Biochemist: The target is a helix-turn-helix domain protein from Rosistilla.

Target sequence: MAVDTTVSRYRAALLQEAELEKRLIDARTERQICEKMLALRGGRGDDKSANRVHAEEVITKHADRLEPSDWEMLDSEFCTTGEAARYTGLSATSIKRYCDRGDFATKRSSMKRRLISTVSLVEFMINGKTEETS

Starting minibinder: QSEKEIKRAWNIAQVILKYLEKKASDNKEMQEVLKKMKKLAEENPYDIEVIKKIIDVALIILEALKASQENGGSFLLEILERLLEKLKKKLQ

Backbone model:
Amino acid sequence: MAVDTTVSRYRAALLQEAELEKRLIDARTERQICEKMLALRGGRGDDKSANRVHAEEVITKHADRLEPSDWEMLDSEFCTTGEAARYTGLSATSIKRYCDRGDFATKRSSMKRRLISTVSLVEFMINGKTEETS
Amino acid sequence: QSEKEIKRAWNIAQVILKYLEKKASDNKEMQEVLKKMKKLAEENPYDIEVIKKIIDVALIILEALKASQENGGSFLLEILERLLEKLKKKLQ
């Protein structure tokens, strides 16, 4: 009987599968190391900020009410007043008034512009909005 | 564990499937996997083993999407990944 090449090919395929799995694990490990190094440079406090904790709570609590437009808003941690106005359907003046009242979590950018927490906006819309047309 | 915790985990799993289906719209392999997970969920609602499988699949897909330069800065993607990791630990 000639050497059974089918058995040899099967065993070689198994070894190749094992090698690829090991390479995937190695790549994943290297990425995790890089993520830890980047987190150290960016400060782990940024990853545990109140805004991130709030986002986890809102998503957990309201998962069944999130819609695609809400996901798009949440792709960024903060947005401009113009972006908030487009998302909510409110005027920029109304957005500024809500920010001044403390209804949204805000911060200032490096250019001193007001930035609005996207999770605050999503929570506001889920809990209901008061909208009046002028 | 408790019925409320399972329902919450289920709702999170469903949101993640919807999010990933949209985010991975250009990837046929990911779409096929997500379609199977949706079917499994429809056939076994609130099943803890199905929730665990969805979480495992979602974490693999999220890791692959994070490796893409196009998705590397998404706030929601990072939040979902962290949320799924916490949920996986709770369900074990």

Structural biologist: All structures and binding effects here are predicted from computer models, not measured.

Biochemist: True or false: I12->E/E63->L/L83->A would cost the binder some of its binding.

Structural biologist: True, predicted binding falls sharply, so the starting design remains our reference. In binder helix 4, L83 rests on target I59, while alanine only grazes target T60. In helix 3, leucine trades a salt bridge to target R31 for packing on target L24. In helix 1, position 12 moves from target T60 to A63 as the pose shifts. Lost hydrophobic bulk may matter, but no edit is isolated.

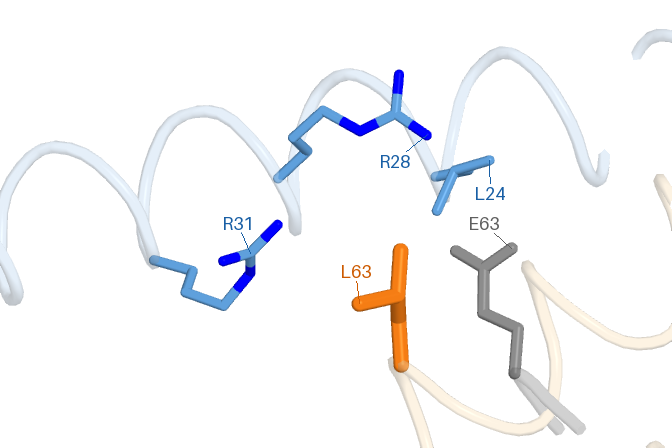
E63->L near target L24, R28 and R31, with the old side chain gray, the new one orange and target residues blue. Only one of the repeated predictions is pictured each time, with dashes for its possible hydrogen bonds; the text goes by what most predictions agree on, which may be fewer bonds.

Biochemist: Judge the R8->D/Y19->K variant: does binding drop?

Structural biologist: Yes, it is predicted to drop steeply. Both edits lie in helix 1. Aspartate loses R8's contact with target T60, and lysine exchanges Y19's packing on target W71 for a salt bridge to target D75. The pose shifts, and binder F75 loses its backbone hydrogen bond to that aspartate. The new charge pair apparently cannot cover these losses.

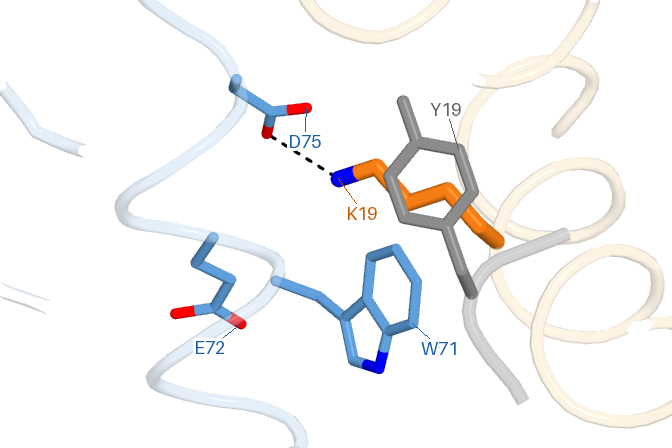
Y19->K with target W71, E72 and D75.

Biochemist: Give a verdict on A67->M/R82->Y/L83->D: tighter, looser or the same?

Structural biologist: Much looser in the prediction, with no reliable pose to inspect. Binder A67 has no regular partner, but the helix 4 edits remove the charge that pairs with target E56 and the leucine covering target I59. A carboxylate facing that greasy patch is plausibly costly.

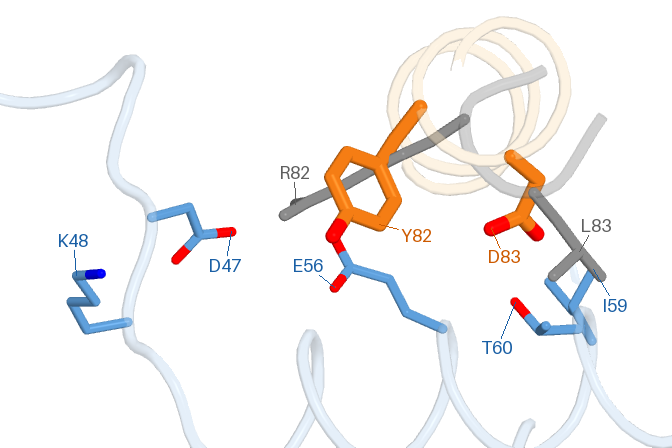
R82->Y/L83->D with target D47, K48, E56, I59 and T60.

Biochemist: Does K18->I/K23->Y weaken or strengthen binding?

Structural biologist: It weakens predicted binding. In helix 1, isoleucine loses K18's contact with target W71, while tyrosine replaces K23's salt bridge to target D75 with packing and a hydrogen bond. In the shifted pose, that aspartate gains a bond from binder Y19 and loses one from binder S74. It may prefer a charged partner.

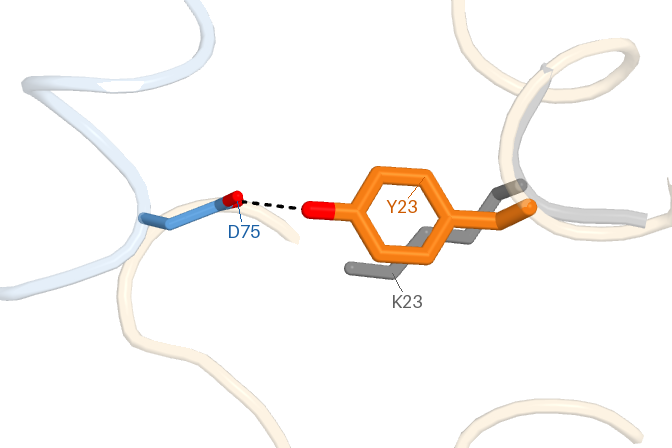
K23->Y beside target D75, with the old binder laid onto the new pose.

Biochemist: Does I16->M/K22->R do anything to binding at all?

Structural biologist: Yes, it strengthens computed binding, and this variant becomes the reference. In helix 1, arginine keeps the salt bridge to target E72 and also lies against target W71, as suits its flat guanidinium group. Position 16 has no lasting target contact either way, though it could act indirectly. Elsewhere, binder K53 pairs with target E17, and binder I60 meets target L24.

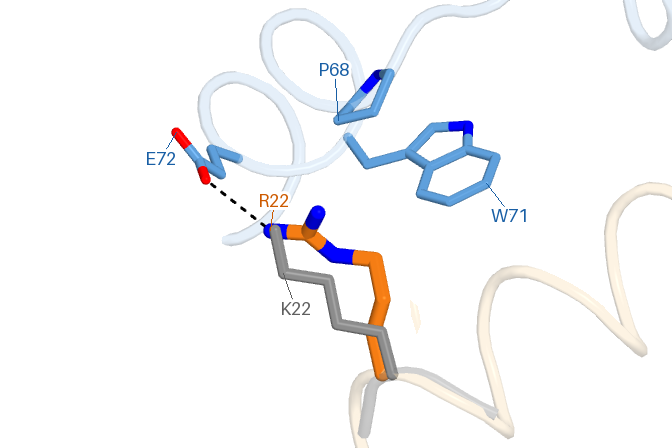
K22->R with target P68, W71 and E72, the old binder superimposed on the new pose.

Biochemist: Can you tell me whether K39->Y/E78->Q improves or worsens binding?

Structural biologist: Neither; it looks neutral in the model, so the reference stands. Position 39, in helix 2, stays off the target. In helix 4, glutamine turns E78's salt bridge with target R52 into a hydrogen bond, suggesting that a neutral polar partner can suffice.

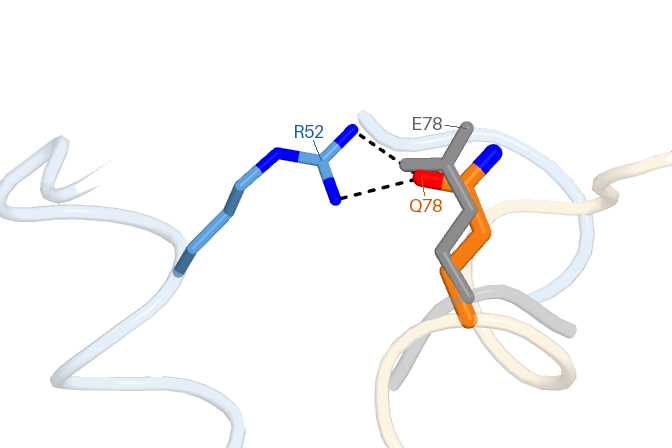
E78->Q beside target R52.

Biochemist: True or false: E43->K/A67->Y/E78->K would cost some binding.

Structural biologist: True, predicted binding declines. Positions 43 and 67, in helices 2 and 3, hold no stable target contact before or after. Lysine at 78 loses the salt bridge to target R52, and putting a positive charge near that arginine is the likeliest problem.

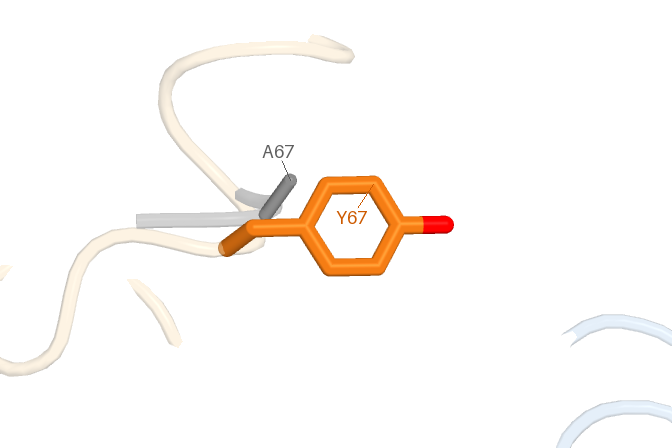
A67->Y, with the old binder laid onto the new pose and no target residue close enough to draw.

Biochemist: Judge I12->R/A67->E: does binding drop?

Structural biologist: No, it is predicted to hold about steady, and the reference stays. Arginine only brushes target T60, where I12 packs, while glutamate at 67 reaches target R31. Binder R82 gains a salt bridge to target D46, but binder R22 loses target W71 and E72. The gains and losses may cancel.

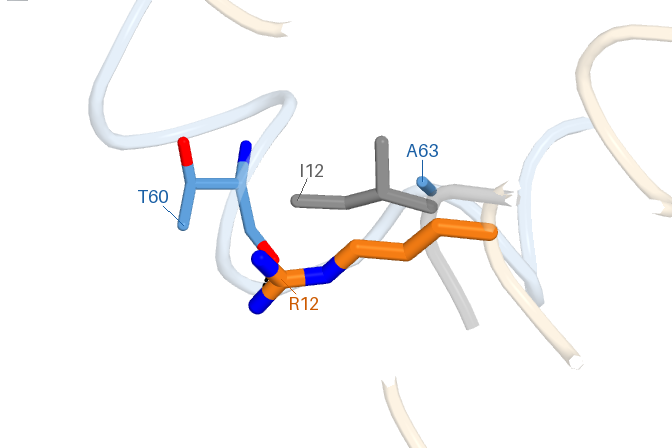
I12->R with target T60 and A63.

Biochemist: Your verdict on E32->A/F75->H: tighter, looser or the same?

Structural biologist: Far looser by prediction, and the binder cannot be placed with confidence. E32, in helix 2, has no settled partner. F75, at the start of helix 4, nestles among target R52, A55, S76 and E77. Smaller, more polar histidine may fill that site poorly in this design, though the two edits cannot be separated.

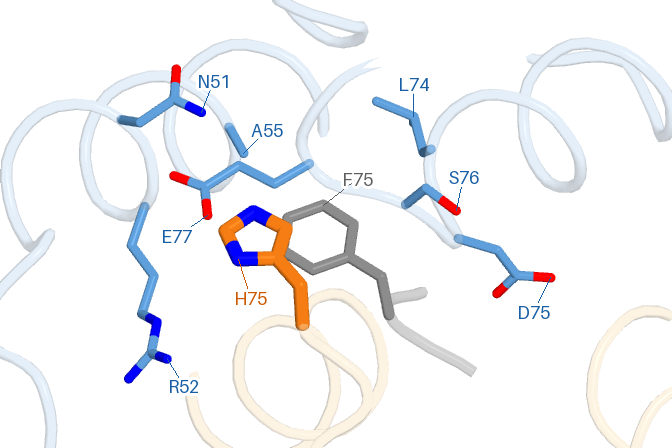
F75->H with target N51, R52, A55, L74, D75, S76 and E77.

Biochemist: Does K39->R/F75->R/L76->A weaken or strengthen binding?

Structural biologist: It greatly weakens predicted binding, again leaving no trustworthy pose. Binder K39 is off the interface, but F75 and L76 pack against the target and form backbone hydrogen bonds to its D75 and L74, respectively. Charging one while trimming the other may unseat this end of helix 4.

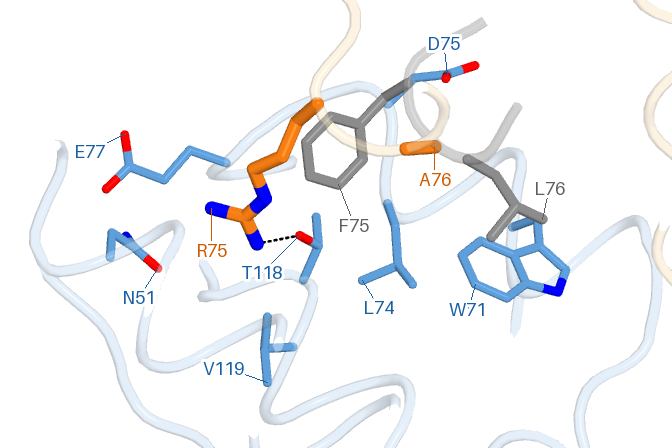
F75->R/L76->A with target N51, W71, L74, D75, E77, T118 and V119.

Biochemist: Does Y19->F/E32->Y/E63->K do anything to binding?

Structural biologist: Not really; it is computed to be about neutral and is not kept. Phenylalanine preserves the ring contact with target W71, and tyrosine at 32 gains a hydrogen bond to target E17. Lysine at 63 gives up salt bridges to target R28 and R31, which seem either dispensable or offset by new contacts in the shifted pose.

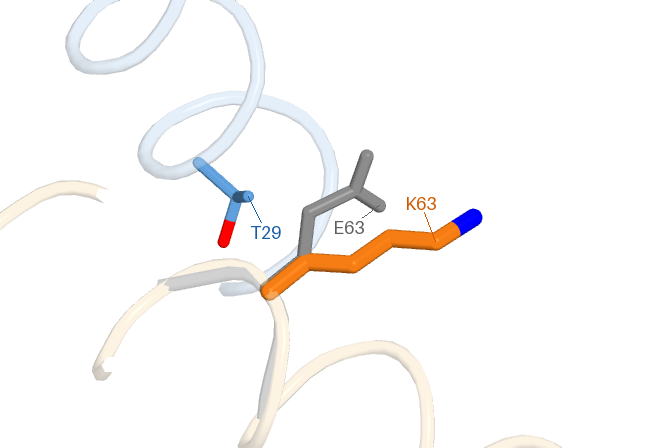
E63->K near target T29, with the old binder overlaid on the new pose.

Biochemist: Can you tell me whether V15->W/K18->F/K39->E improves or worsens binding?

Structural biologist: It worsens predicted binding considerably. In helix 1, tryptophan keeps V15's contact with target W71 but loses target A63, and phenylalanine at 18 loses target W71. Position 39 remains uninvolved. Binder I12 and R22 also lose packing, so the added bulk may keep the helix from seating closely.

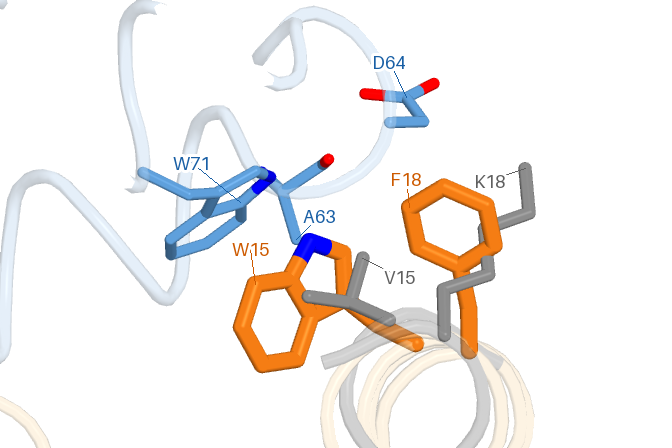
V15->W/K18->F with target A63, D64 and W71.

Biochemist: True or false: V15->S/L76->A/R82->T would cost some binding.

Structural biologist: False; predicted binding improves, and this becomes the reference. Serine's hydroxyl bonds to the backbone of target L66. Alanine at 76 gives up packing on target W71 but keeps its packing and backbone bond with target L74. Threonine replaces the salt bridge to target E56 with a hydrogen bond and packing. The pose shifts, bringing binder R8 onto target D64 and the backbone of T60. Smaller side chains may together allow a closer fit.

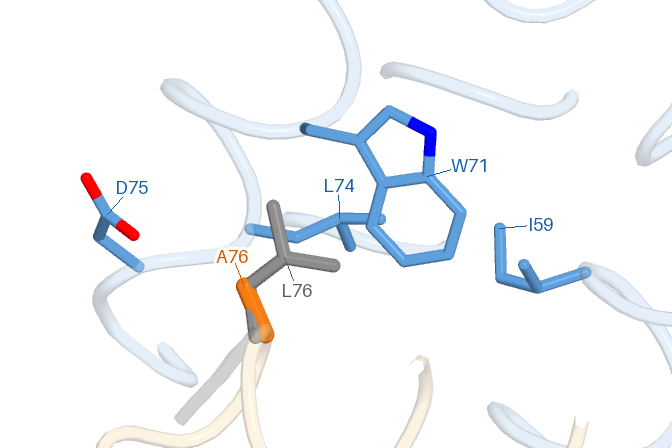
L76->A with target I59, W71, L74 and D75.

Biochemist: Judge E29->Y/E63->Q/F75->I: does binding drop?

Structural biologist: Yes, a large drop is predicted. Position 29, in helix 2, loses a faint contact with target R23, and glutamine at 63 settles on target L24. F75 packs against target R52, A55, L74, S76 and E77, of which isoleucine keeps only L74. A branched side chain probably substitutes poorly for the flat ring.

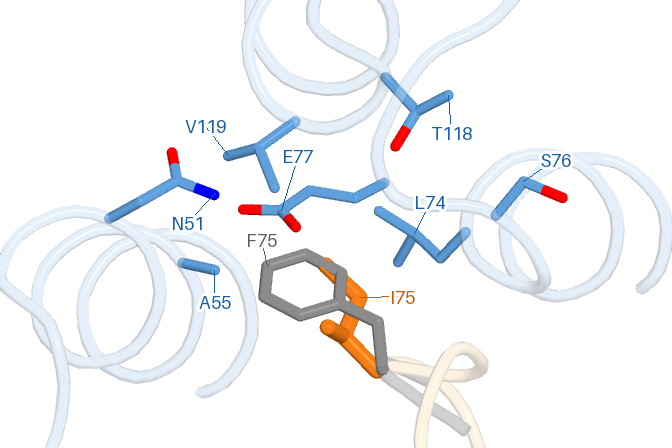
F75->I with target N51, A55, L74, S76, E77, T118 and V119.

Biochemist: Give a verdict on R22->K/I60->T/L83->V: tighter, looser or the same?

Structural biologist: Much looser, the model predicts. Lysine keeps the salt bridge to target E72 but loses arginine's packing there and on target P68. In helix 3, threonine at 60 leaves target L24 for its neighbors and hydrogen-bonds to target D26. Position 83 moves from target T60, A63 and W71 to I59 and T60. Lost packing at 22 and 60 could be responsible, but the contacts don't settle it.

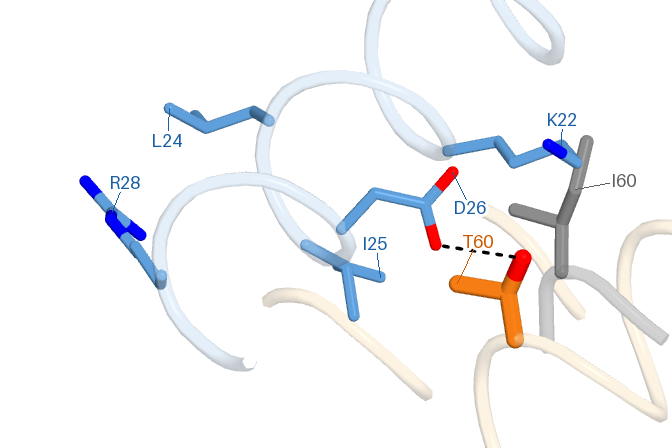
I60->T with target K22, L24, I25, D26 and R28.

Biochemist: Does S15->G/K53->L/L80->E weaken or strengthen binding?

Structural biologist: It severely weakens predicted binding, and no dependable pose emerges. Glycine removes the hydroxyl that bonds to target L66 and tends to loosen helices. Leucine in helix 3 cannot form K53's salt bridge to target E17. Glutamate in helix 4 puts a charge where L80 meets target W71. Any of these could contribute.

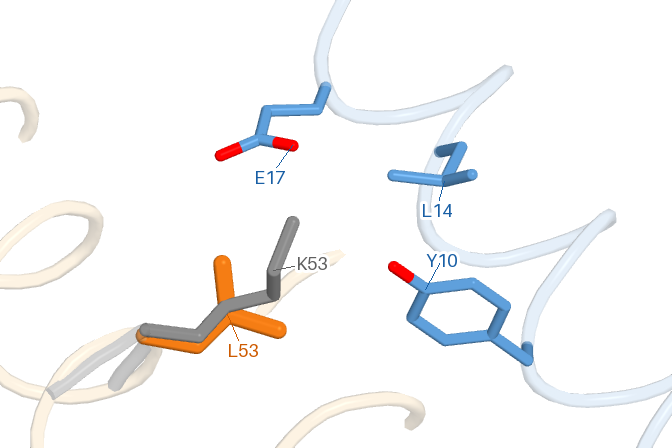
K53->L with target Y10, L14 and E17, the variant laid onto the earlier design's pose.

Biochemist: Does S74->N/L83->V/K86->R do anything to binding at all?

Structural biologist: Yes, it strengthens modelled binding, making this the reference. In the loop before helix 4, asparagine packs against and hydrogen-bonds to target D75, which serine hardly reaches. Arginine at 86 likewise turns a glancing contact with target T60 into a hydrogen bond. Valine again sits on target I59 and T60, giving up A63 and W71. The longer reach of the polar groups may explain the gain.

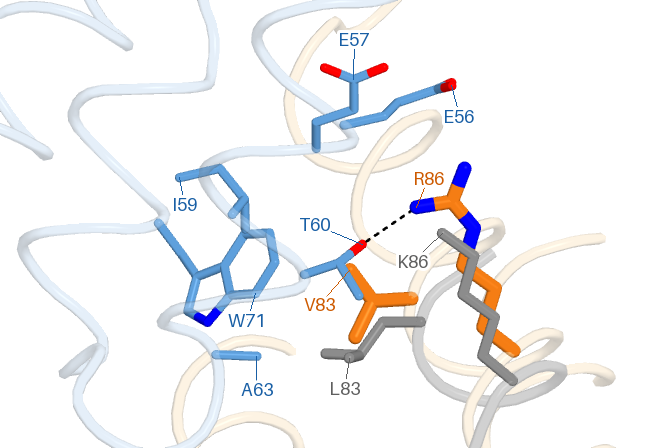
L83->V/K86->R with target E56, E57, I59, T60, A63 and W71.

Biochemist: Can you tell me whether Q1->P/A76->S/V83->I improves or worsens binding?

Structural biologist: It markedly worsens predicted binding. The binder's first residue stays off the target. Serine at 76 loses target W71 and hydrogen-bonds to target D75, which loses its bond to binder N74. Isoleucine at 83 adds contact with target A63. The new hydroxyl may compete with the asparagine, but these modest changes hardly explain so large a drop.

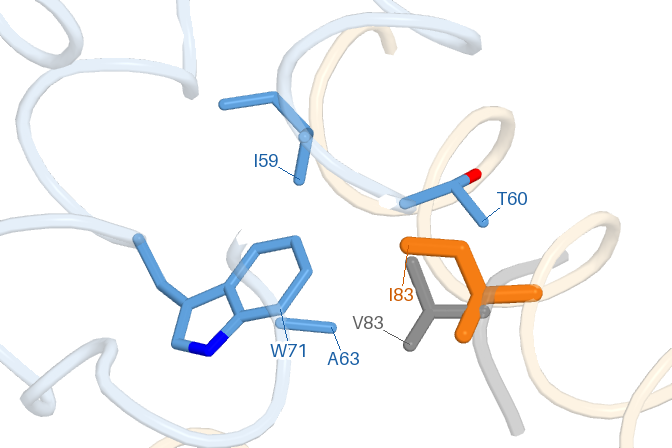
V83->I with target I59, T60, A63 and W71.

Biochemist: True or false: V33->S/F75->H would cost some binding.

Structural biologist: False; predicted binding is roughly retained, and the reference is unchanged. In helix 2, serine loses V33's packing on target L20. In a shifted pose, histidine loses target R52 and A55 but keeps L74, S76 and E77, and adds a hydrogen bond to the backbone of target L74. Its earlier poor showing therefore seems to depend on the surrounding design or the accompanying edit.

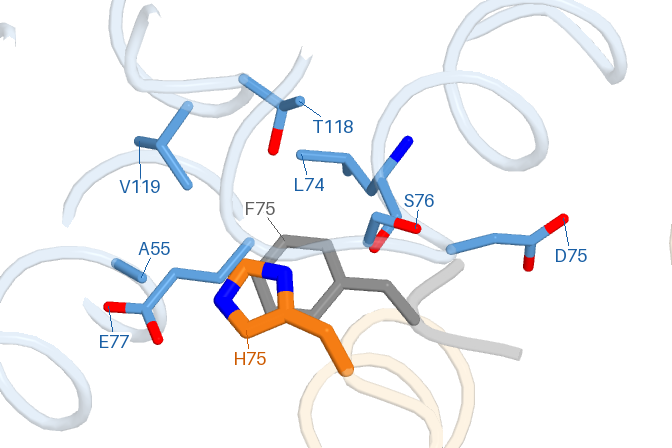
F75->H with target A55, L74, D75, S76, E77, T118 and V119.

Biochemist: Which design comes out best overall?

Structural biologist: The one carrying V15->S/I16->M/K22->R/S74->N/L76->A/R82->T/L83->V/K86->R. It is predicted to bind far better than the start, with a confidently modelled interface.

Final sequence: QSEKEIKRAWNIAQSMLKYLERKASDNKEMQEVLKKMKKLAEENPYDIEVIKKIIDVALIILEALKASQENGGNFALEILETVLERLKKKLQ

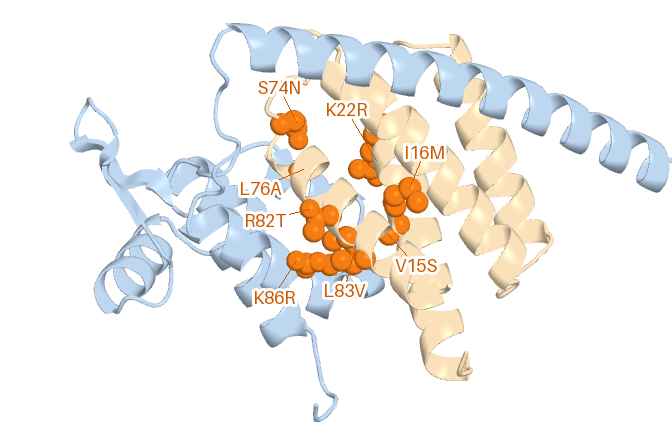
The final complex, with the target pale blue, the binder pale orange and side chains that differ from the start as orange spheres.

Biochemist: What does this target want from a binder?

Structural biologist: The predictions favor an interface carried by binder helices 1 and 4 around target W71. On helix 4, they favor a ring at 75 and alanine at 76, with backbone bonds to target D75 and L74. Hydrophobic side chains at binder 79, 80 and 83 cover target I59 and W71, while polar ones at binder 74, 78, 82 and 86 meet target D75, R52, E56 and T60, respectively.

On helix 1, they favor a small hydrogen-bonding residue at 15, an aromatic at 19, and positive charges at 8, 22 and 23 facing target D64, E72 and D75. Binder I60 adds a hydrophobic contact with target L24.

They disfavor variants with bulky aromatics at binder 15 and 18, isoleucine or arginine at 75, lysine at 78, or acids at 80 or 83. Since every variant combines edits, each preference remains an inference.